# Designing a minibinder for a 3'-5' exonuclease domain

Arginine and lysine dot this site, among loops with exposed backbone and a few nonpolar patches. The chemical problem is to cover that mixed surface while giving polar groups partners that repay the water they lose. The target is a 3'-5' exonuclease domain-containing protein from leotiomyceta, possibly just one domain of it.

Target sequence: MTDPSPKIVDRTAAIGELVELLKDVPNNPPSIYVDLEGVNLCRHGSISIMQIFSLPQNEVYLIDVHTLGQEAFLHPSTSGHTLKGILEDERIHKAFFDVRNDSDALYAHFGVHLAGIQDLQLFELATRSGSRRFINGLSRCIQHDAGLTLFEARMWKDIKEDGRQLFAPERGGSYEVFNSRPLSETIIKYCAQDVRILPKLWAVYNGRLGWRGREKIEVATRDRINVCFQAGYTGVGRHMAQSPSGLA

Starting 68-residue binder: MTIEDLMNGKFKDGEKGIFVYLMKSLKVSLSEFSSVDDFIEYLEHQVENSEGVLKEYAKKALAFLKSQ

Modelled complex:
């Protein structure tokens, strides 16, 4: 049991309903936890799914960016708010894990200037006791820091592996499965599980941060978002593993 | 051994296959590394951050590089 099934958001009415839930939410802890899936997720590819976990509702929303296109971000709610507006509002905090390619893709394809971002990869980096030369990936942070029970970790790993069988090229899969509709149960579970875990990571890392760490994270996060304005950005390569110099 | 030696394929075919797999899977080029030591540190990090076949191949690459 017992995580509620994710809600698929594939119609503009559902976008409007979601935006009304997210437009005025608490920031401490952050209410909004975000991830993306797509084919070559950066300016050179496409966004297929945006996952949002909303802590107040305890719900995962899988936003069908592939089907909705621009309407996902620009459709106004009854109060006139948009998903783009929420993502750009510095006063509404959103947590991501490694925002670089997400920001690059959102800006390049939909003109979204992310603001109010808390990058949990940088939270982990700033609070880590060991070497800070390289950033850690989400899977490692979940396995080491999220406090999953043995059963939870097994289920998480099984769901993760089931998804990889479908999309990973080395397994004979294709990232194009994220564009297939209707979404399979395997892909739905894969997309939804990590954003549910992000609040646990936030709590662990936030509890270890001092004011200097917060200042450094704020600078590094702004730098990560601003890279999307550079013509030469690439979302692959050794540099992606490198820690920001201010946090190394 | 140098990064240039690796780029020129100065190793057995089986080891070549490991490096080809790693470069493709990790989406990096050998030319991005300043030295074999830099590459070793990167691969040690990848072992800690990867699973399955990728982790296995990273370990094999490390064993080869450290034996040189």

All structures and binding effects here are computed predictions, and none is measured. Swaps are always in the binder. Each mutant is built on and compared with the reference, the best design so far.

## The loop before helix 3

The first mutant combines E32→L, F33→L and Q46→M. Binder E32 and F33 rest against target R238, with E32 hydrogen-bonding to its backbone, while Q46 grazes target A241. Predicted engagement of the target wanes sharply. No credible pose emerges, so the starting design stays the reference. Losing a polar group or an aromatic ring beside R238 could be responsible.

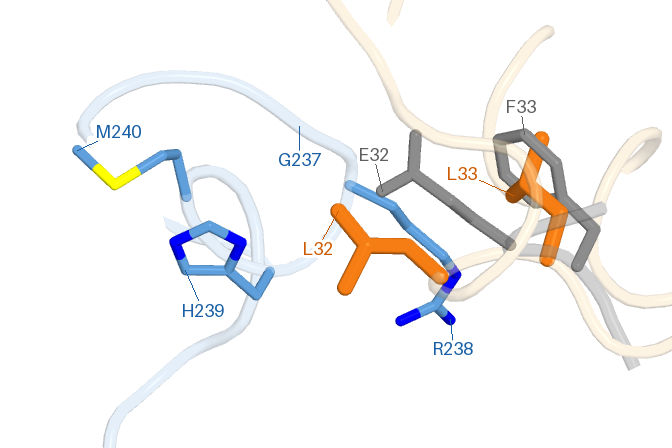
E32→L and F33→L overlaid on the reference pose near G237 and R238, with old side chains gray, new ones orange and target residues blue. Only one of the repeated predictions is pictured each time, with dashes for its possible hydrogen bonds; the description keeps to bonds found in a majority of the models.

Next come V28→A, F33→I and E41→Y. V28 contacts target G237, F33 contacts R238, and E41 lies against F134 while forming a salt bridge with R133. The predicted annotation is strongly affinity-reducing. The model cannot place this binder reliably, and the swaps are dropped. They shrink the loop's side chains and remove a charge pair, but the effects cannot be separated.

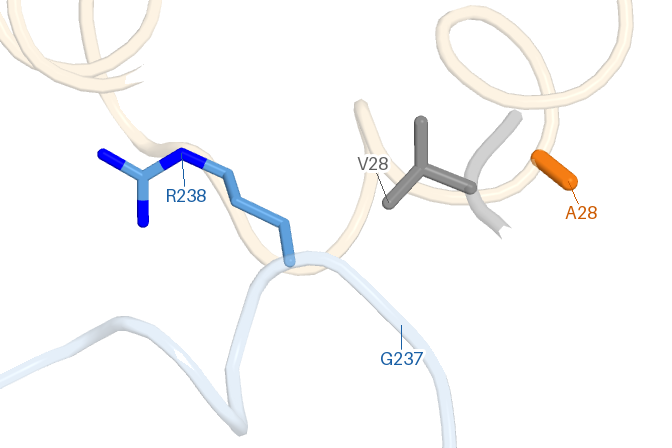
V28→A overlaid on the reference pose beside target G237 and R238.

## The end of helix 3 and helix 2

N49→Q lengthens a side chain that hydrogen-bonds to target N136 and the G137 backbone and leans on R140. The swap is expected to raise affinity, and becomes part of the reference. Q49 keeps those interactions and adds packing against N136, although binder Y42 loses contact with F134, and H45 with N136. The extra methylene probably lets the same amide sit more snugly.

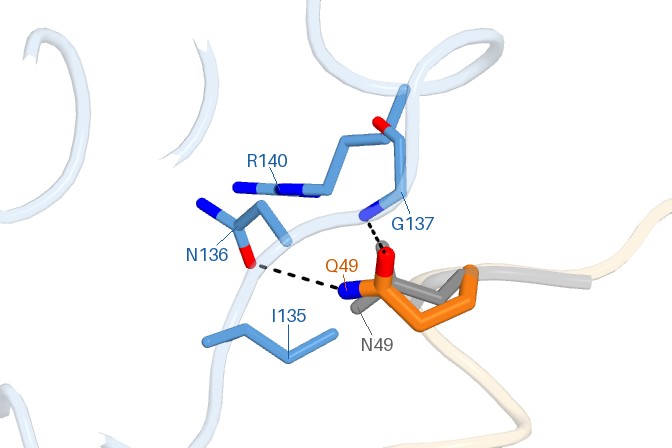
N49→Q among target I135, N136, G137 and R140.

S25→A removes a helix 2 hydroxyl from a residue that only brushes target E170. Modelled engagement persists essentially unchanged. A25 and its neighbor K24 now both pack against E170, apparently to little benefit, and the reference keeps its serine.

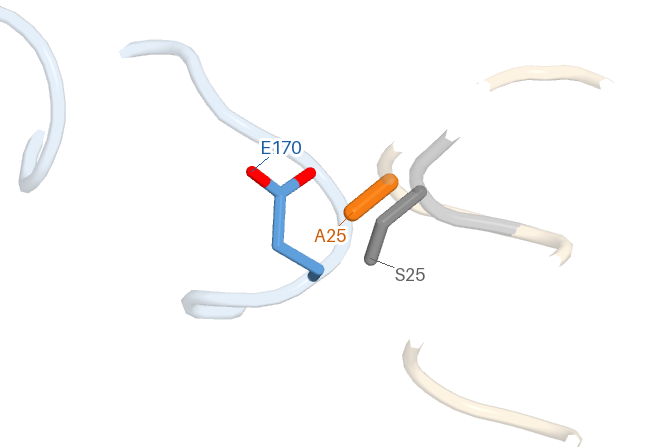
S25→A next to target E170.

## Around target R133, R238 and N136

V28→L and D38→Q alter the contact with target G237 and a helix 3 carboxylate that bridges R133 and R238. The computed annotation is strongly affinity-reducing. No dependable complex forms, and neither swap is kept. Glutamine cannot balance the arginines' charge, though the larger leucine may also crowd G237.

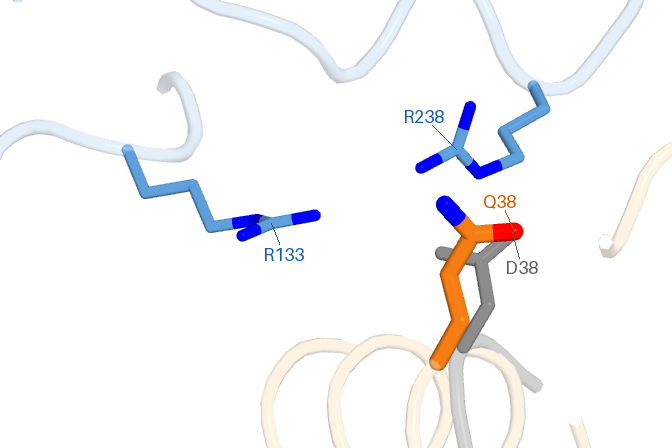
D38→Q with target R133 and R238.

F33→E and Q49→T replace the ring on target R238 and the amide that bonds to N136 and G137. Together they are expected to lower affinity greatly. The pose becomes uncertain and the reference stands. Threonine may be too short to stand in for the amide, and glutamate, despite complementing arginine, lacks the ring's broad surface.

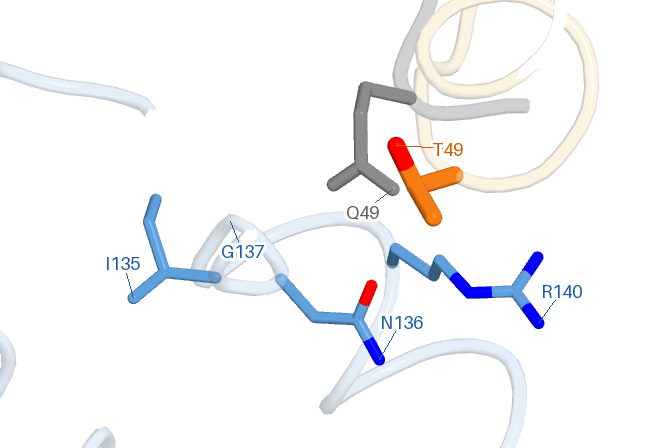
Q49→T overlaid on the reference pose near target N136, G137 and R140.

E32→F and F33→M change adjacent loop residues. In the reference, E32 touches target G237 and R238 and bonds to the R238 backbone, while F33 lies against that arginine. Predicted engagement falls steeply. With no trustworthy pose, the pair is discarded. An aromatic ring at 32 seems no substitute for the native acid and ring side by side.

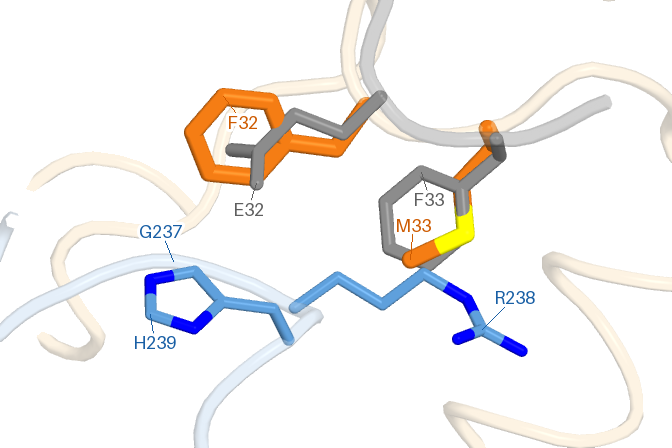
E32→F and F33→M overlaid on the reference pose by target G237, R238 and H239.

D38→S, made alone, replaces the aspartate paired with target R133 and R238. The prediction marks it as strongly affinity-reducing, and it is not retained. S38 makes no lasting target contact, and binder Y42 slips off R238. Since neutral glutamine also appears in an unsuccessful mutant, the likely requirement here is negative charge between the arginines.

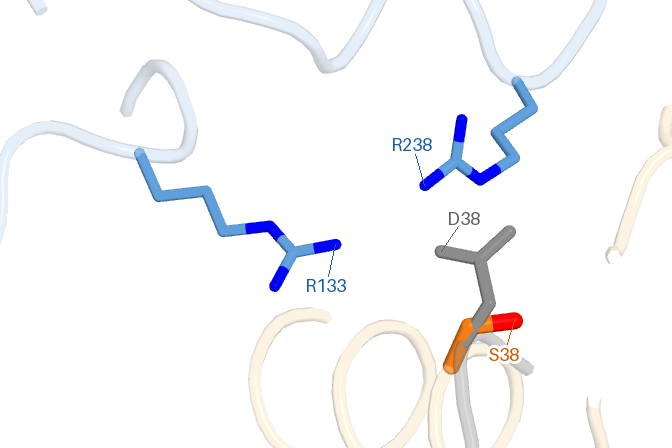
D38→S with target R133 and R238.

## Around target R140 and R238

F33→L, E48→Q and Q49→F come together. F33 sits on target R238, E48 just reaches R140, and Q49 bonds to N136 and G137. The combination is expected to cut affinity severely. It yields no convincing pose and is set aside. Phenylalanine cannot reproduce the amide's hydrogen bonds, but the other swaps may share the blame.

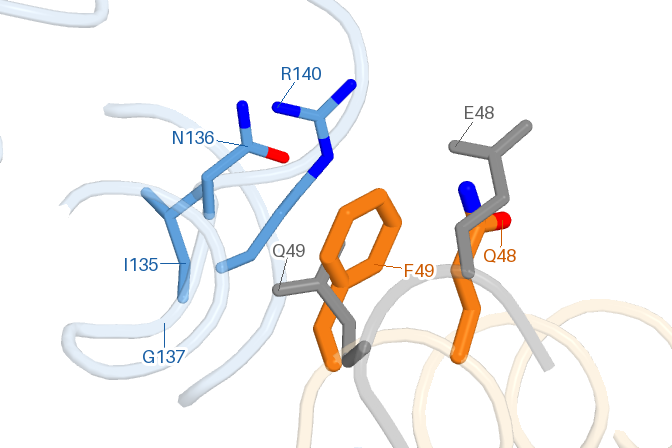
Q49→F and E48→Q near target N136, G137 and R140.

E32→D and E48→D shorten the acid bonded to the target R238 backbone and the acid that skims R140. Modelled engagement intensifies, and both swaps enter the reference. D32 keeps its hydrogen bond and packing with R238, while D48 settles against R140 in a new salt bridge. Elsewhere, binder K24 packs on E170, S25 bonds to E170 and K27 bonds to Y175, although Y42 leaves R238. Better-placed carboxylates plausibly explain the gain, but neither swap is tested alone.

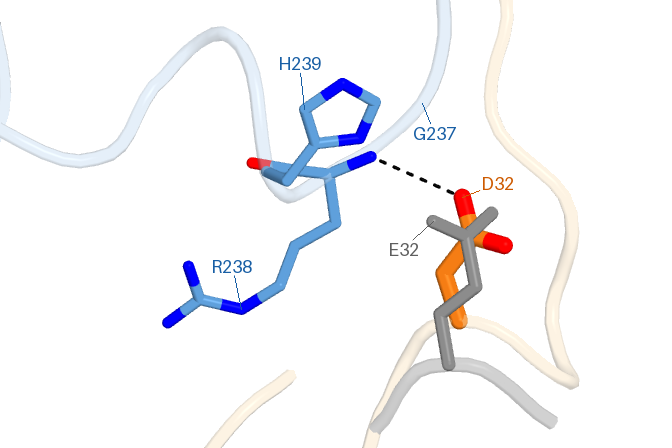
E32→D beside target G237, R238 and H239.

Q49→M and E51→V replace the amide at target N136 and G137 and a loop glutamate in faint contact with Q143 and K157. The predicted annotation is strongly affinity-reducing. No reliable placement is found, so the reference holds. Methionine has roughly glutamine's reach without its polar tip, which again suggests that the amide matters, though valine may contribute.

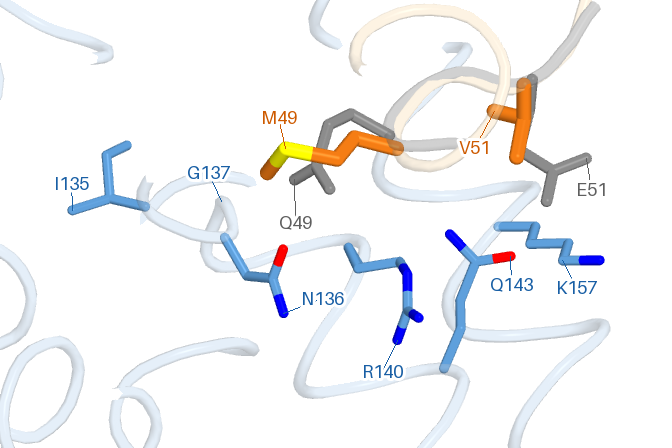
Q49→M and E51→V overlaid on the reference pose near target N136, G137, R140, Q143 and K157.

## Around target E170 and E161

K24→E, F33→E and Y42→K each change a charge. K24 rests on target P169 and E170, F33 on R238, and Y42 on F134 and A241. These swaps are expected to weaken binding greatly. The complex is no longer modelled with confidence, and none is kept. Possible causes include an acid facing E170, a lysine near the target's arginines, and the loss of aromatic packing.

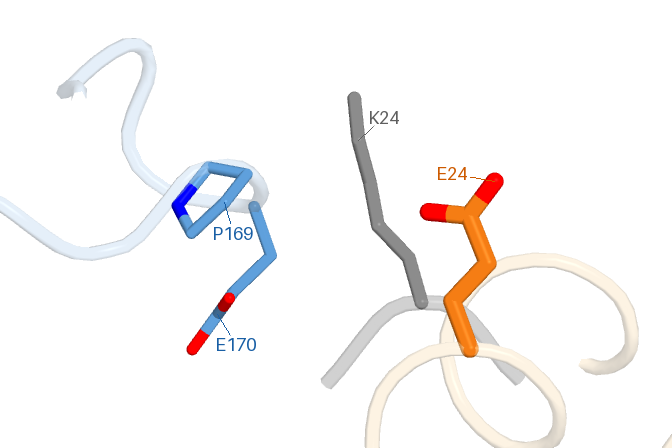
K24→E overlaid on the reference pose by target P169 and E170.

Y21→F takes the hydroxyl off a helix 2 ring lying against target E170. Computed engagement stays about level, and the reference keeps tyrosine. F21 still packs there, while binder S25 loses its hydrogen bond to E170. Neither the hydroxyl nor that bond appears to contribute much.

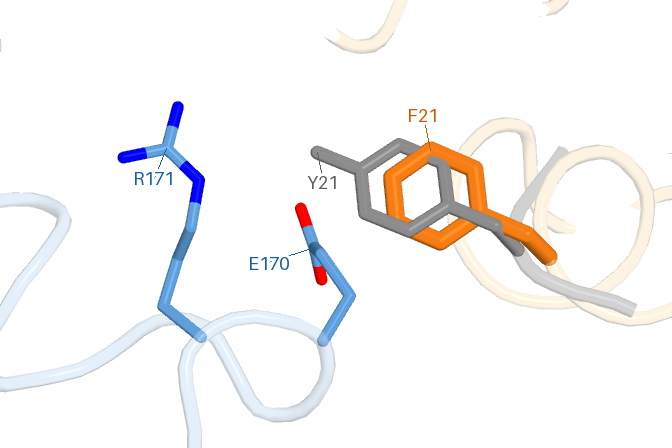
Y21→F beside target E170 and R171.

S25→A, E51→Y and K66→R are combined. S25 touches and bonds to target E170, E51 lightly meets Q143 and K157, and K66 in helix 4 has no stable target contact. The predicted annotation is affinity-enhancing, and this mutant becomes the reference. Y51 spreads over Q143, K157 and E161 and hydrogen-bonds to E161 and R164. A25 retains only packing on E170 and R66 stays out of contact, while binder K24 leaves P169 and Y42 leaves F134. Tyrosine is the likeliest contributor, given its new contacts and the earlier neutrality of S25→A, but it is not isolated.

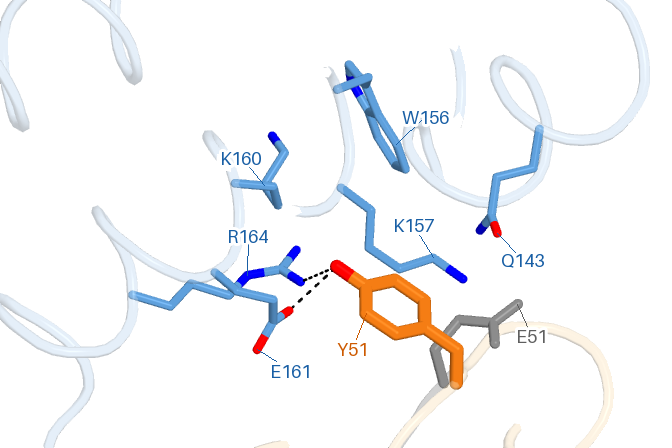
E51→Y among target Q143, K157, E161 and R164.

## The target backbone at I135 and G237

H45→L replaces a helix 3 imidazole that packs against target F134 and hydrogen-bonds to the I135 backbone. This single swap is expected to lower affinity drastically. No well-defined pose remains, so histidine stays. Leucine offers nonpolar surface but would leave the backbone group without a partner, a likely reason for the loss.

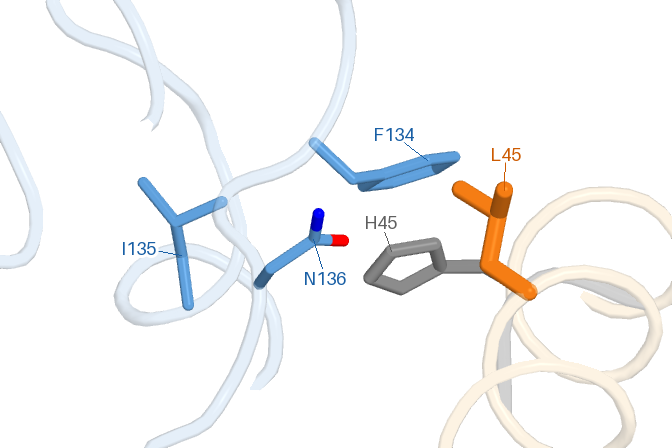
H45→L overlaid on the reference pose near target F134, I135 and N136.

K27→G and Q46→R alter the loop and helix 3. K27 bonds to target Y175, packs on V236 and shares a backbone-to-backbone hydrogen bond with G237, whereas Q46 has no persistent contact. Predicted engagement drops sharply. The binder finds no secure pose, and the swaps are dropped. Glycine removes the side-chain contacts and may loosen the loop, while arginine adds positive charge near a basic surface.

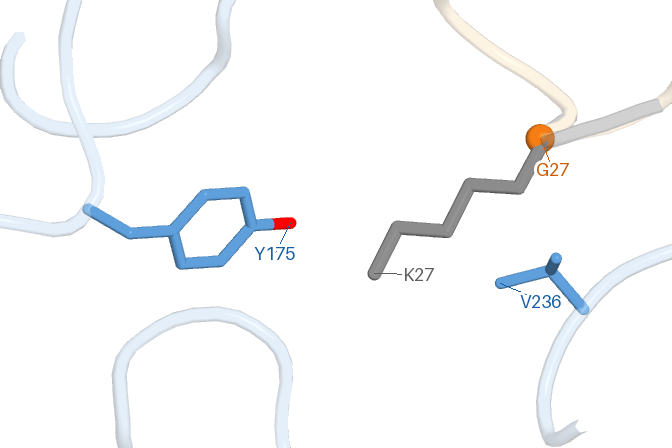
K27→G overlaid on the reference pose beside target Y175 and V236.

## What this target wants

The best design overall carries S25→A, E32→D, E48→D, N49→Q, E51→Y and K66→R. Its interface is modelled confidently, and it is predicted to bind far better than the start.

Final binder: MTIEDLMNGKFKDGEKGIFVYLMKALKVSLSDFSSVDDFIEYLEHQVDQSYGVLKEYAKKALAFLRSQ

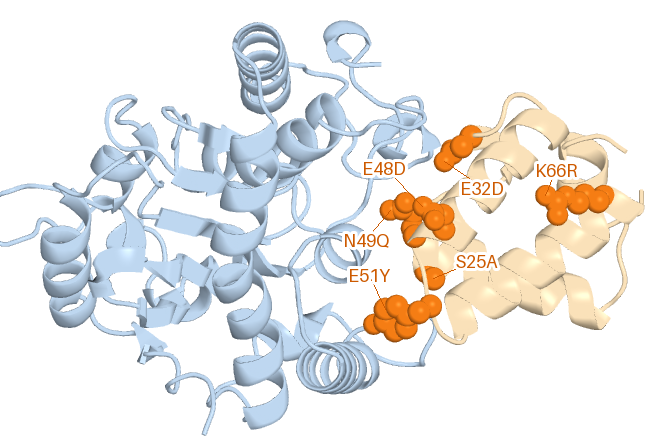
The final complex, with the target pale blue, the binder pale orange and side chains that differ from the start as orange spheres.

The predictions favor a helix 3 that answers the target's arginines with acids: D38 for R133 and R238, E41 for R133, and D48 for R140. They also favor polar side chains that reach the target's loop backbone, with H45 at I135 and Q49 at N136 and G137. Single swaps give the clearest support for D38, H45 and Q49.

On grouped evidence, the models prefer tyrosine at 51, where its ring and hydroxyl meet the surface around target E161. They also prefer K27, V28, a short acid at 32 and phenylalanine at 33 along target V236 to R238. Every mutant lacking F33 fares much worse, though each carries other swaps. Positions 21 and 25, facing target E170, tolerate losing their hydroxyls.

The predictions argue against neutralizing D38, trading the hydrogen-bonding groups at 45 or 49 for nonpolar ones, and stripping side chains from the loop that meets G237 and R238.